# Mutating a nanobody against a cyanobacterial CheW-like protein

The target was a CheW-like domain-containing protein from Cyanophyceae.

Target sequence: MAPVTSAPESSTTQYISILLADGFRAMVPTAQLVETINVELGHIVQMPDLPPAVVGVCGWRGDVLWLVDLAYALRLPPLLAGDYGRSQCHVLRVTVNHQTFGILVAEVQHLIRGDRLELLPGPPGQIPPEVSALVAGQFRTASGETILSINLEALLDHLKSPG

Starting nanobody, numbered sequentially along the chain: QVQLQESGGGLVQPGGSLRLSCAASGLGDGNYAIGWFRQAPGKEREFVAMIAWRFGATDYADSVKGRFTISRDNGKNTVYLQMDSLKPEDTAVYYCAAGDLRNNYLDDPRYVDSWGQGTQVTVSS

All structures and binding effects described here were computed, and none was measured.

## 1. L101V/Y105L

In the nanobody's CDR3, Leu101 lay against target Leu111 and made a backbone hydrogen bond to Gln14. Its neighbor Tyr105 covered target Gln14, Leu111 and Arg113 and hydrogen-bonded to the Leu111 backbone.

Shrinking both was computed to be strongly unfavorable, and no reliable complex emerged. The smaller side chains may have left the Leu111 patch poorly covered.

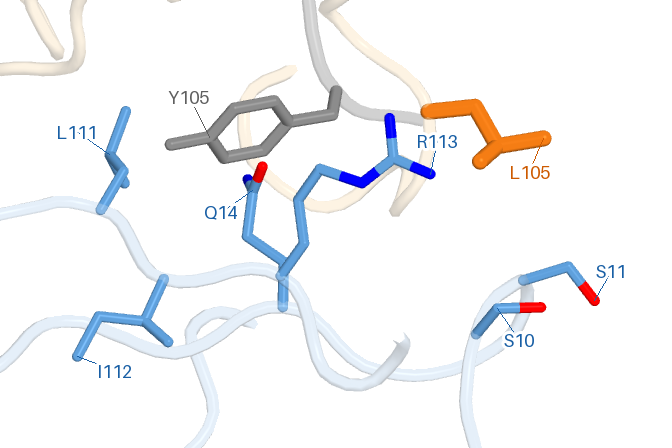
Y105L near target Gln14, Leu111 and Arg113, with the old side chain in gray, the new one in orange and target residues in blue. Here and below, any dashes link polar atoms that lie close in one sampled model; the description keeps to bonds found in a majority of the models.

## 2. F55K/D59G

In CDR2, Phe55 rested on target Ile16, Leu33, Val34 and Glu35, while Asp59 only grazed Leu111.

This mutant was far inferior to the starting design by the score and could not be placed with confidence. Lysine probably suited that largely hydrophobic patch poorly, though glycine could also have loosened the loop.

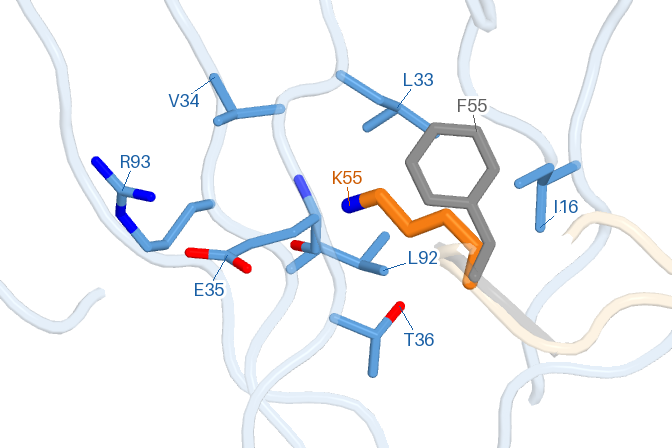
F55K overlaid on the earlier pose, near target Ile16, Leu33 and Glu35.

## 3. F55Y/L101D

These mutations added a hydroxyl to the ring lying on target Ile16 and Leu33, and replaced the leucine beside target Leu111 with an acid.

The pair was computed to be very unfavorable, leaving the binding mode uncertain. Burying either polar group without a partner would cost hydration, which may explain it.

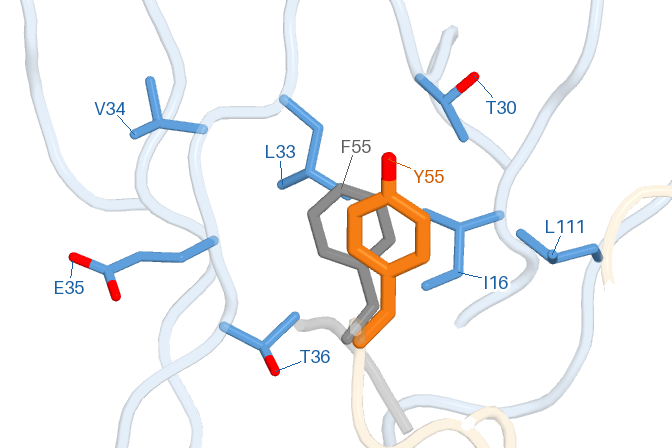
F55Y beside target Ile16, Leu33, Val34 and Glu35.

## 4. R54I/Y105E

Arg54 in CDR2 hydrogen-bonded to the backbone of target Val34, and Tyr105 spanned target Gln14, Leu111 and Arg113.

By the score, the mutant was much inferior, with no dependable pose. Isoleucine has no side-chain donor to replace arginine's, and any attraction between glutamate and target Arg113 was apparently too little to compensate.

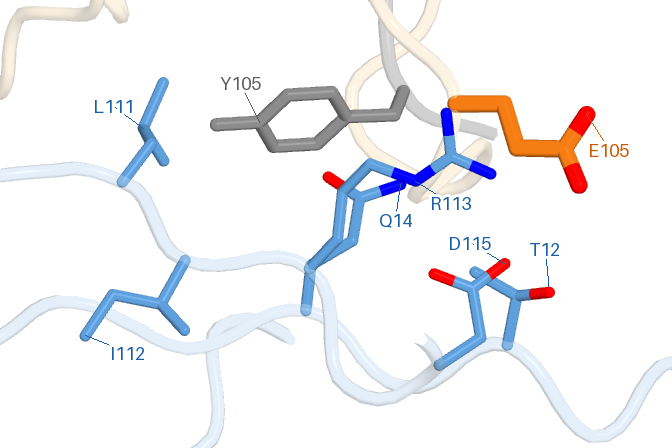
Y105E overlaid on the earlier pose, near target Gln14, Leu111 and Arg113.

## 5. F55N/T58A

Phe55 sat on the target's Ile16/Leu33 patch, and Thr58 paired its backbone with target Gln109 and Leu111, like an extra strand.

The change was computed to be highly unfavorable and gave no trustworthy complex. Asparagine offers little hydrophobic surface, and alanine, although able to make the same backbone bonds, may have held the strand shape less well.

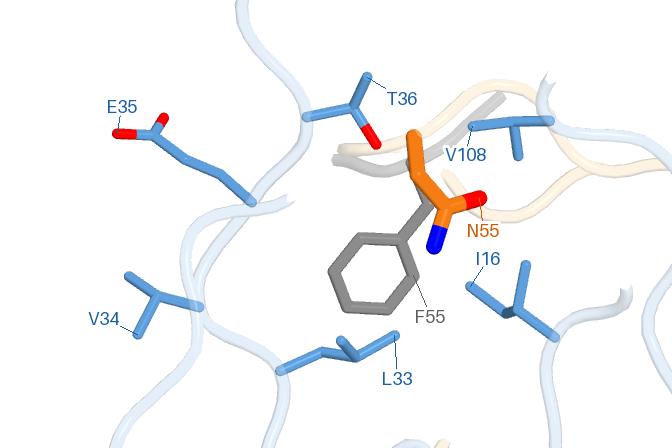
F55N overlaid on the earlier pose, near target Ile16, Leu33 and Val34.

## 6. R54E/F55K

This mutant reversed the charge of Arg54, the donor to target Val34, and put lysine in place of the Phe55 ring beside Ile16 and Leu33.

It too was far inferior by the score, and its placement was unresolved. Glutamate may have been repelled by target Glu35, but F55K had already appeared in an unfavorable pair and could have sufficed.

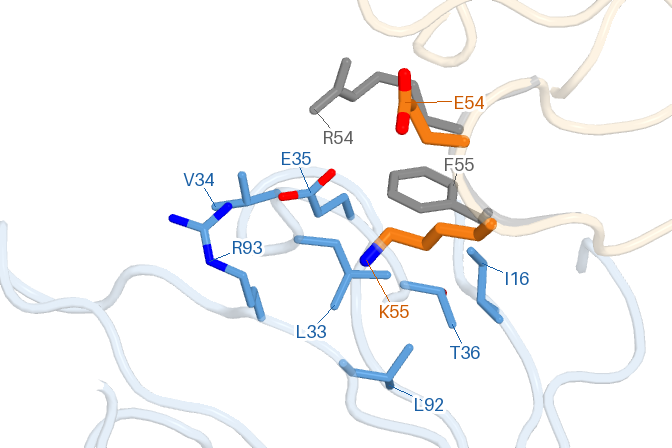
R54E/F55K overlaid on the earlier pose, near target Leu33, Val34 and Glu35.

## 7. F55L/N104S

Phe55 contacted target Ile16 and Leu33 through Glu35, while Asn104 in CDR3 made a backbone hydrogen bond to target Gln14.

The pair was computed to be strongly favorable, and the mutant became the best design so far. Leu55 still met Ile16, Leu33 and Glu35 and gained a backbone hydrogen bond to target Thr36, while Ser104 kept the Gln14 bond. A smaller, still hydrophobic residue may have let CDR2 settle closer to the target strand, though serine's share was not separated.

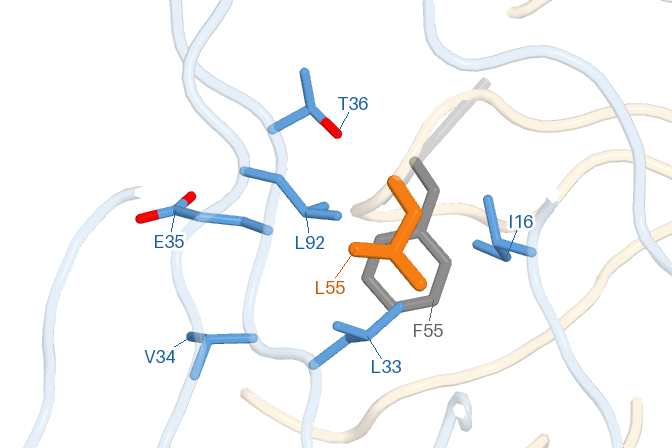
F55L among target Ile16, Leu33, Glu35 and Thr36.

## 8. Y105Q/L106P

In the best design so far, CDR3's Tyr105 leaned on target Arg113 and Leu106 on target Gln14.

The mutant was about level by the score and was not kept. Gln105 hydrogen-bonded to Arg113, and Pro106 stayed against Gln14. A polar contact seemingly could stand in for the ring here.

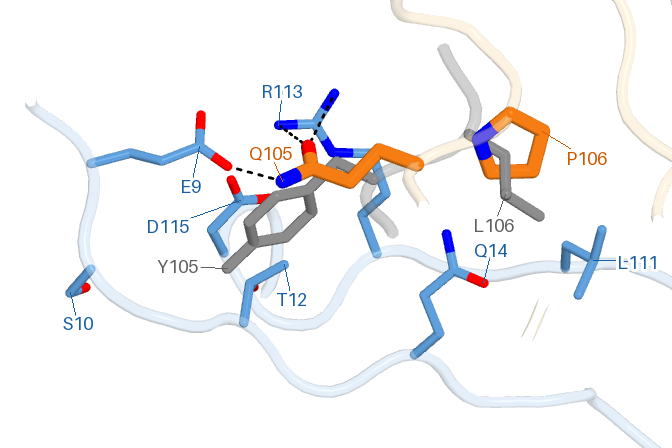
Y105Q/L106P near target Gln14, Leu111 and Arg113.

## 9. A52T/Y105G

Ala52 in CDR2 touched target Leu111, and Tyr105 lay along target Arg113.

Together these mutations were computed to be very unfavorable, without a credible pose. Glycine removed the side chain facing Arg113 and probably made CDR3 more flexible, while the branched threonine may have crowded Leu111.

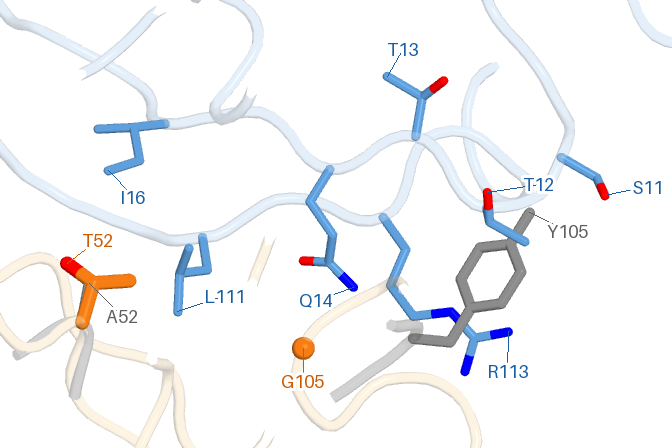
A52T/Y105G overlaid on the earlier pose, near target Leu111 and Arg113.

## 10. L55Y/A57L

Leu55 sat on target Ile16, Leu33 and Glu35, and nearby Ala57 fitted against target Ile16, His110 and Leu111.

Enlarging both gave a much inferior design by the score, with no convincing complex. The two residues shared Ile16, so there may have been too little room for the added bulk.

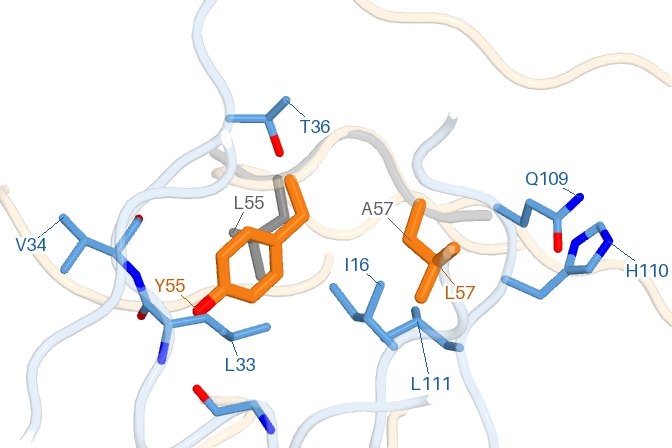
L55Y/A57L overlaid on the earlier pose, near target Ile16, Leu33, His110 and Leu111.

## 11. T58D/Y105W

Thr58 supplied the backbone pairing with target Gln109 and Leu111, and Tyr105 contacted target Arg113.

This combination was superior by the score and replaced mutant 7 as the best design so far. Asp58 preserved the pairing and added a hydrogen bond to target His110. Trp105 stayed on Arg113 and reached target Pro8, Glu9 and Thr12. Either the extra polar bond or the broader ring could have supplied the predicted gain.

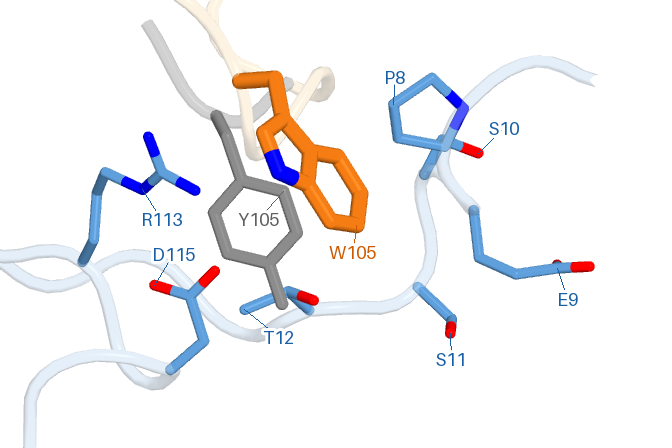
Y105W beside target Pro8, Glu9, Thr12 and Arg113.

## 12. D58G/S104V

Asp58 held target Gln109, His110 and Leu111, while Ser104 now hydrogen-bonded to the backbone of target Thr12.

Replacing them was computed to be highly unfavorable, and the pose became unreliable. Neither new residue has a side chain that can hydrogen-bond, and glycine may also have destabilized the strand pairing.

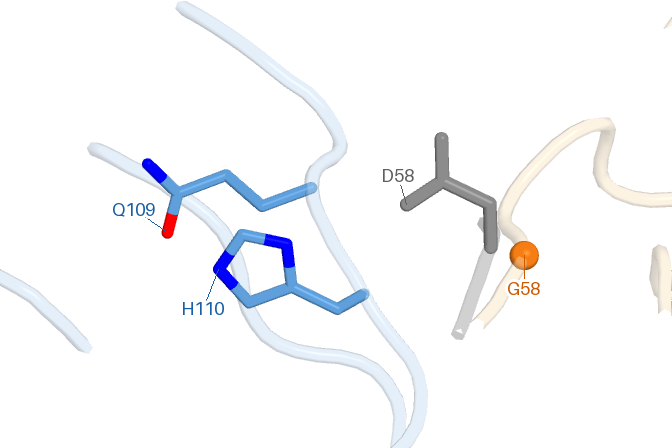
D58G beside target Gln109 and His110.

## 13. R54A/D107Y

Arg54 by now formed a salt bridge with target Glu35 and hydrogen bonds with Val34 and Thr36, despite lying near the target's positive Arg61 and Arg93. In CDR3, Asp107 formed salt bridges with target Arg113 and Arg116.

The mutant was far inferior by the score. Ala54 and Tyr107 merely rested on Glu35 and Arg113, respectively. The nanobody shifted, losing the bonds from Asp58 to target Gln109 and from Leu101 to target Gln14. The charge pairs had probably helped hold both loops in register.

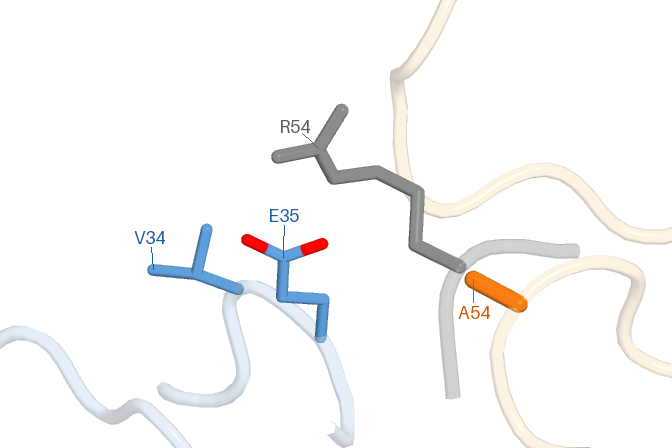
R54A beside target Val34 and Glu35.

## 14. A52E/D107E

Ala52 only brushed target Leu111 at this stage, and Asp107 paired with target Arg113 and Arg116.

The change was computed to be unfavorable. Glu107 retained both salt bridges and Glu52 hydrogen-bonded to target Thr36, but the pose moved. Leu55 picked up target Thr36, His90 and Val108, while Arg54 lost its packing on Glu35 and its backbone bond to Thr36. The larger residue at 52 may have displaced CDR2.

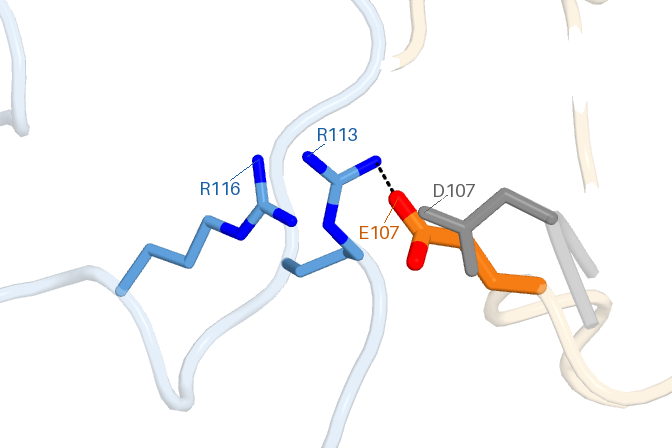
D107E facing target Arg113 and Arg116.

## 15. S104N/W105Y

These mutations restored the starting residues in place of Ser104, bonded to target Thr12, and Trp105, which contacted target Pro8, Glu9, Thr12 and Arg113.

The effect was computed to be roughly neutral, so mutant 11 stayed. Asn104 hardly reached target Gln14, while Tyr105 covered Gln14 and Leu111 through Arg113 and bonded to the Leu111 backbone. Since this mutant differed from the start only by F55L/T58D, those CDR2 mutations probably carried most of the predicted gain to this point.

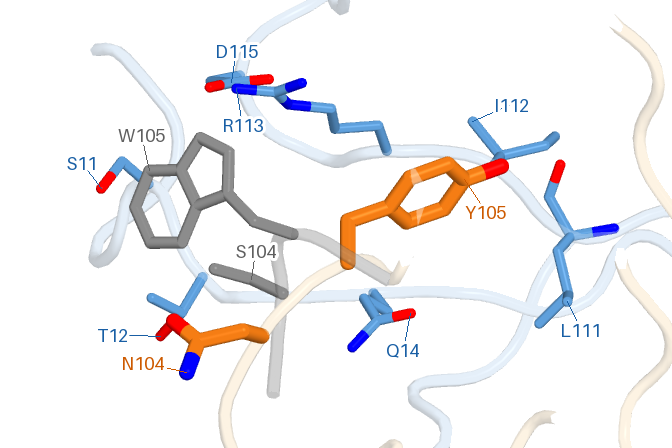
S104N/W105Y near target Thr12, Gln14, Leu111 and Arg113.

## 16. L101N/L106H

Leu101 made a backbone hydrogen bond to target Gln14, which Leu106 only skimmed.

The pair was computed to be favorable, making this the best design so far. Asn101 hydrogen-bonded to target Gln14 and Thr30. His106 bonded to Gln14 through both backbone and side chain and lay against Leu111. Elsewhere, the nanobody's Arg102 engaged target Thr30 and Ala31, Asp58 gained a backbone bond to His110, and Met50 left Leu111.

Neutral polar groups seemed to suit the Gln14 amide better than the leucines had. Unlike the aspartate in mutant 3, asparagine can donate as well as accept hydrogen bonds, although neither was tested alone.

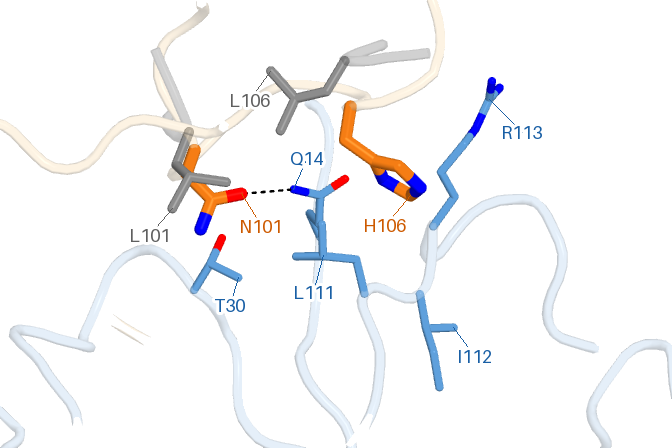
L101N/L106H around target Gln14, Thr30 and Leu111.

## 17. R102I/R110Y

In CDR3, Arg102 made a backbone bond to target Thr30 and lay on Ala31, while Arg110 had only a glancing contact with target Pro8.

By the score, the mutant was inferior. Ile102 turned to target Leu111, and Tyr110 met target Val4, Ala7 and Pro8. Met50 and Leu55 gained packing and Asn103 bonded to target Thr30, but Ala57 left Leu111, and the Asn101 bond to Gln14 and the Asp58 backbone bond to His110 disappeared. The added hydrophobic contact apparently did not repay those losses.

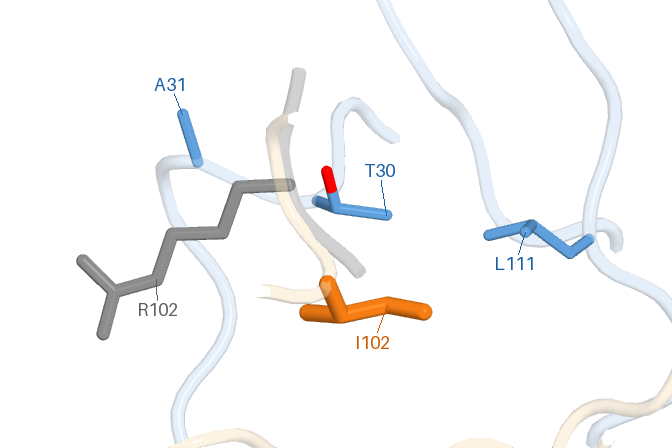
R102I near target Thr30, Ala31 and Leu111.

## 18. D59H/R110T

Both nanobody residues were marginal contacts, Asp59 with target Leu111 and Arg110 with target Pro8.

Mutating them was computed to be strongly unfavorable, with no well-defined complex. Such slight contacts did not explain the result.

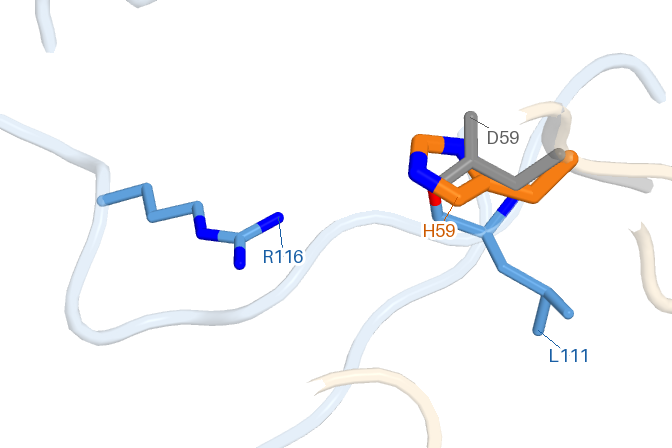
D59H overlaid on the earlier pose, near target Leu111 and Arg116.

## What the predictions favored against this target

The best design overall was mutant 16, carrying F55L/T58D/L101N/N104S/Y105W/L106H. It was far superior to the start by the score and had a confidently predicted interface.

Final sequence: QVQLQESGGGLVQPGGSLRLSCAASGLGDGNYAIGWFRQAPGKEREFVAMIAWRLGADDYADSVKGRFTISRDNGKNTVYLQMDSLKPEDTAVYYCAAGDNRNSWHDDPRYVDSWGQGTQVTVSS

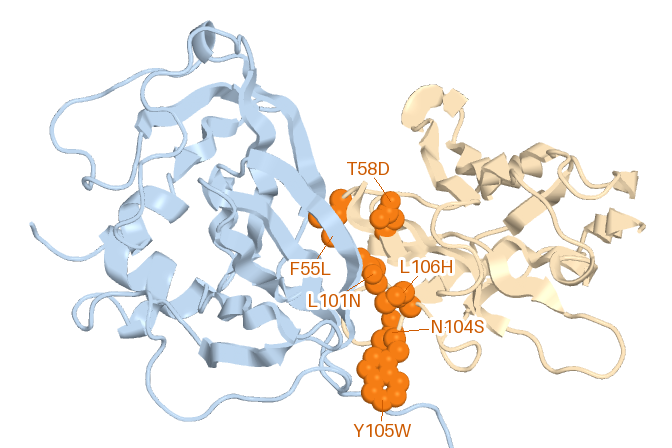
The final complex, with the target in pale blue, the nanobody in pale orange and side chains that differ from the start as orange spheres.

In CDR2, the predictions favored a compact hydrophobic leucine at 55 against target Leu33 and Glu35, with small alanines retained at 52 and 57. They also favored aspartate at 58, which paired along the target's Gln109 to Leu111 strand and bonded to His110. Complementary charges flanked the site, with nanobody Arg54 facing target Glu35 and nanobody Asp107 facing Arg113 and Arg116.

In CDR3, they favored neutral hydrogen-bonding residues at 101 and 106 around target Gln14, with Arg102 retained beside target Thr30 and Ala31. Position 105 was more tolerant, accepting tryptophan, tyrosine or glutamine against target Arg113.

The changes to avoid, by these predictions, were polar or charged residues at 55, added bulk at 52 or 57, loss of the flanking charges, and glycine at 58 or 105. Both mutants that replaced Asp59 also fared poorly. Because every mutation came paired with another, each of these single-position preferences remained an inference.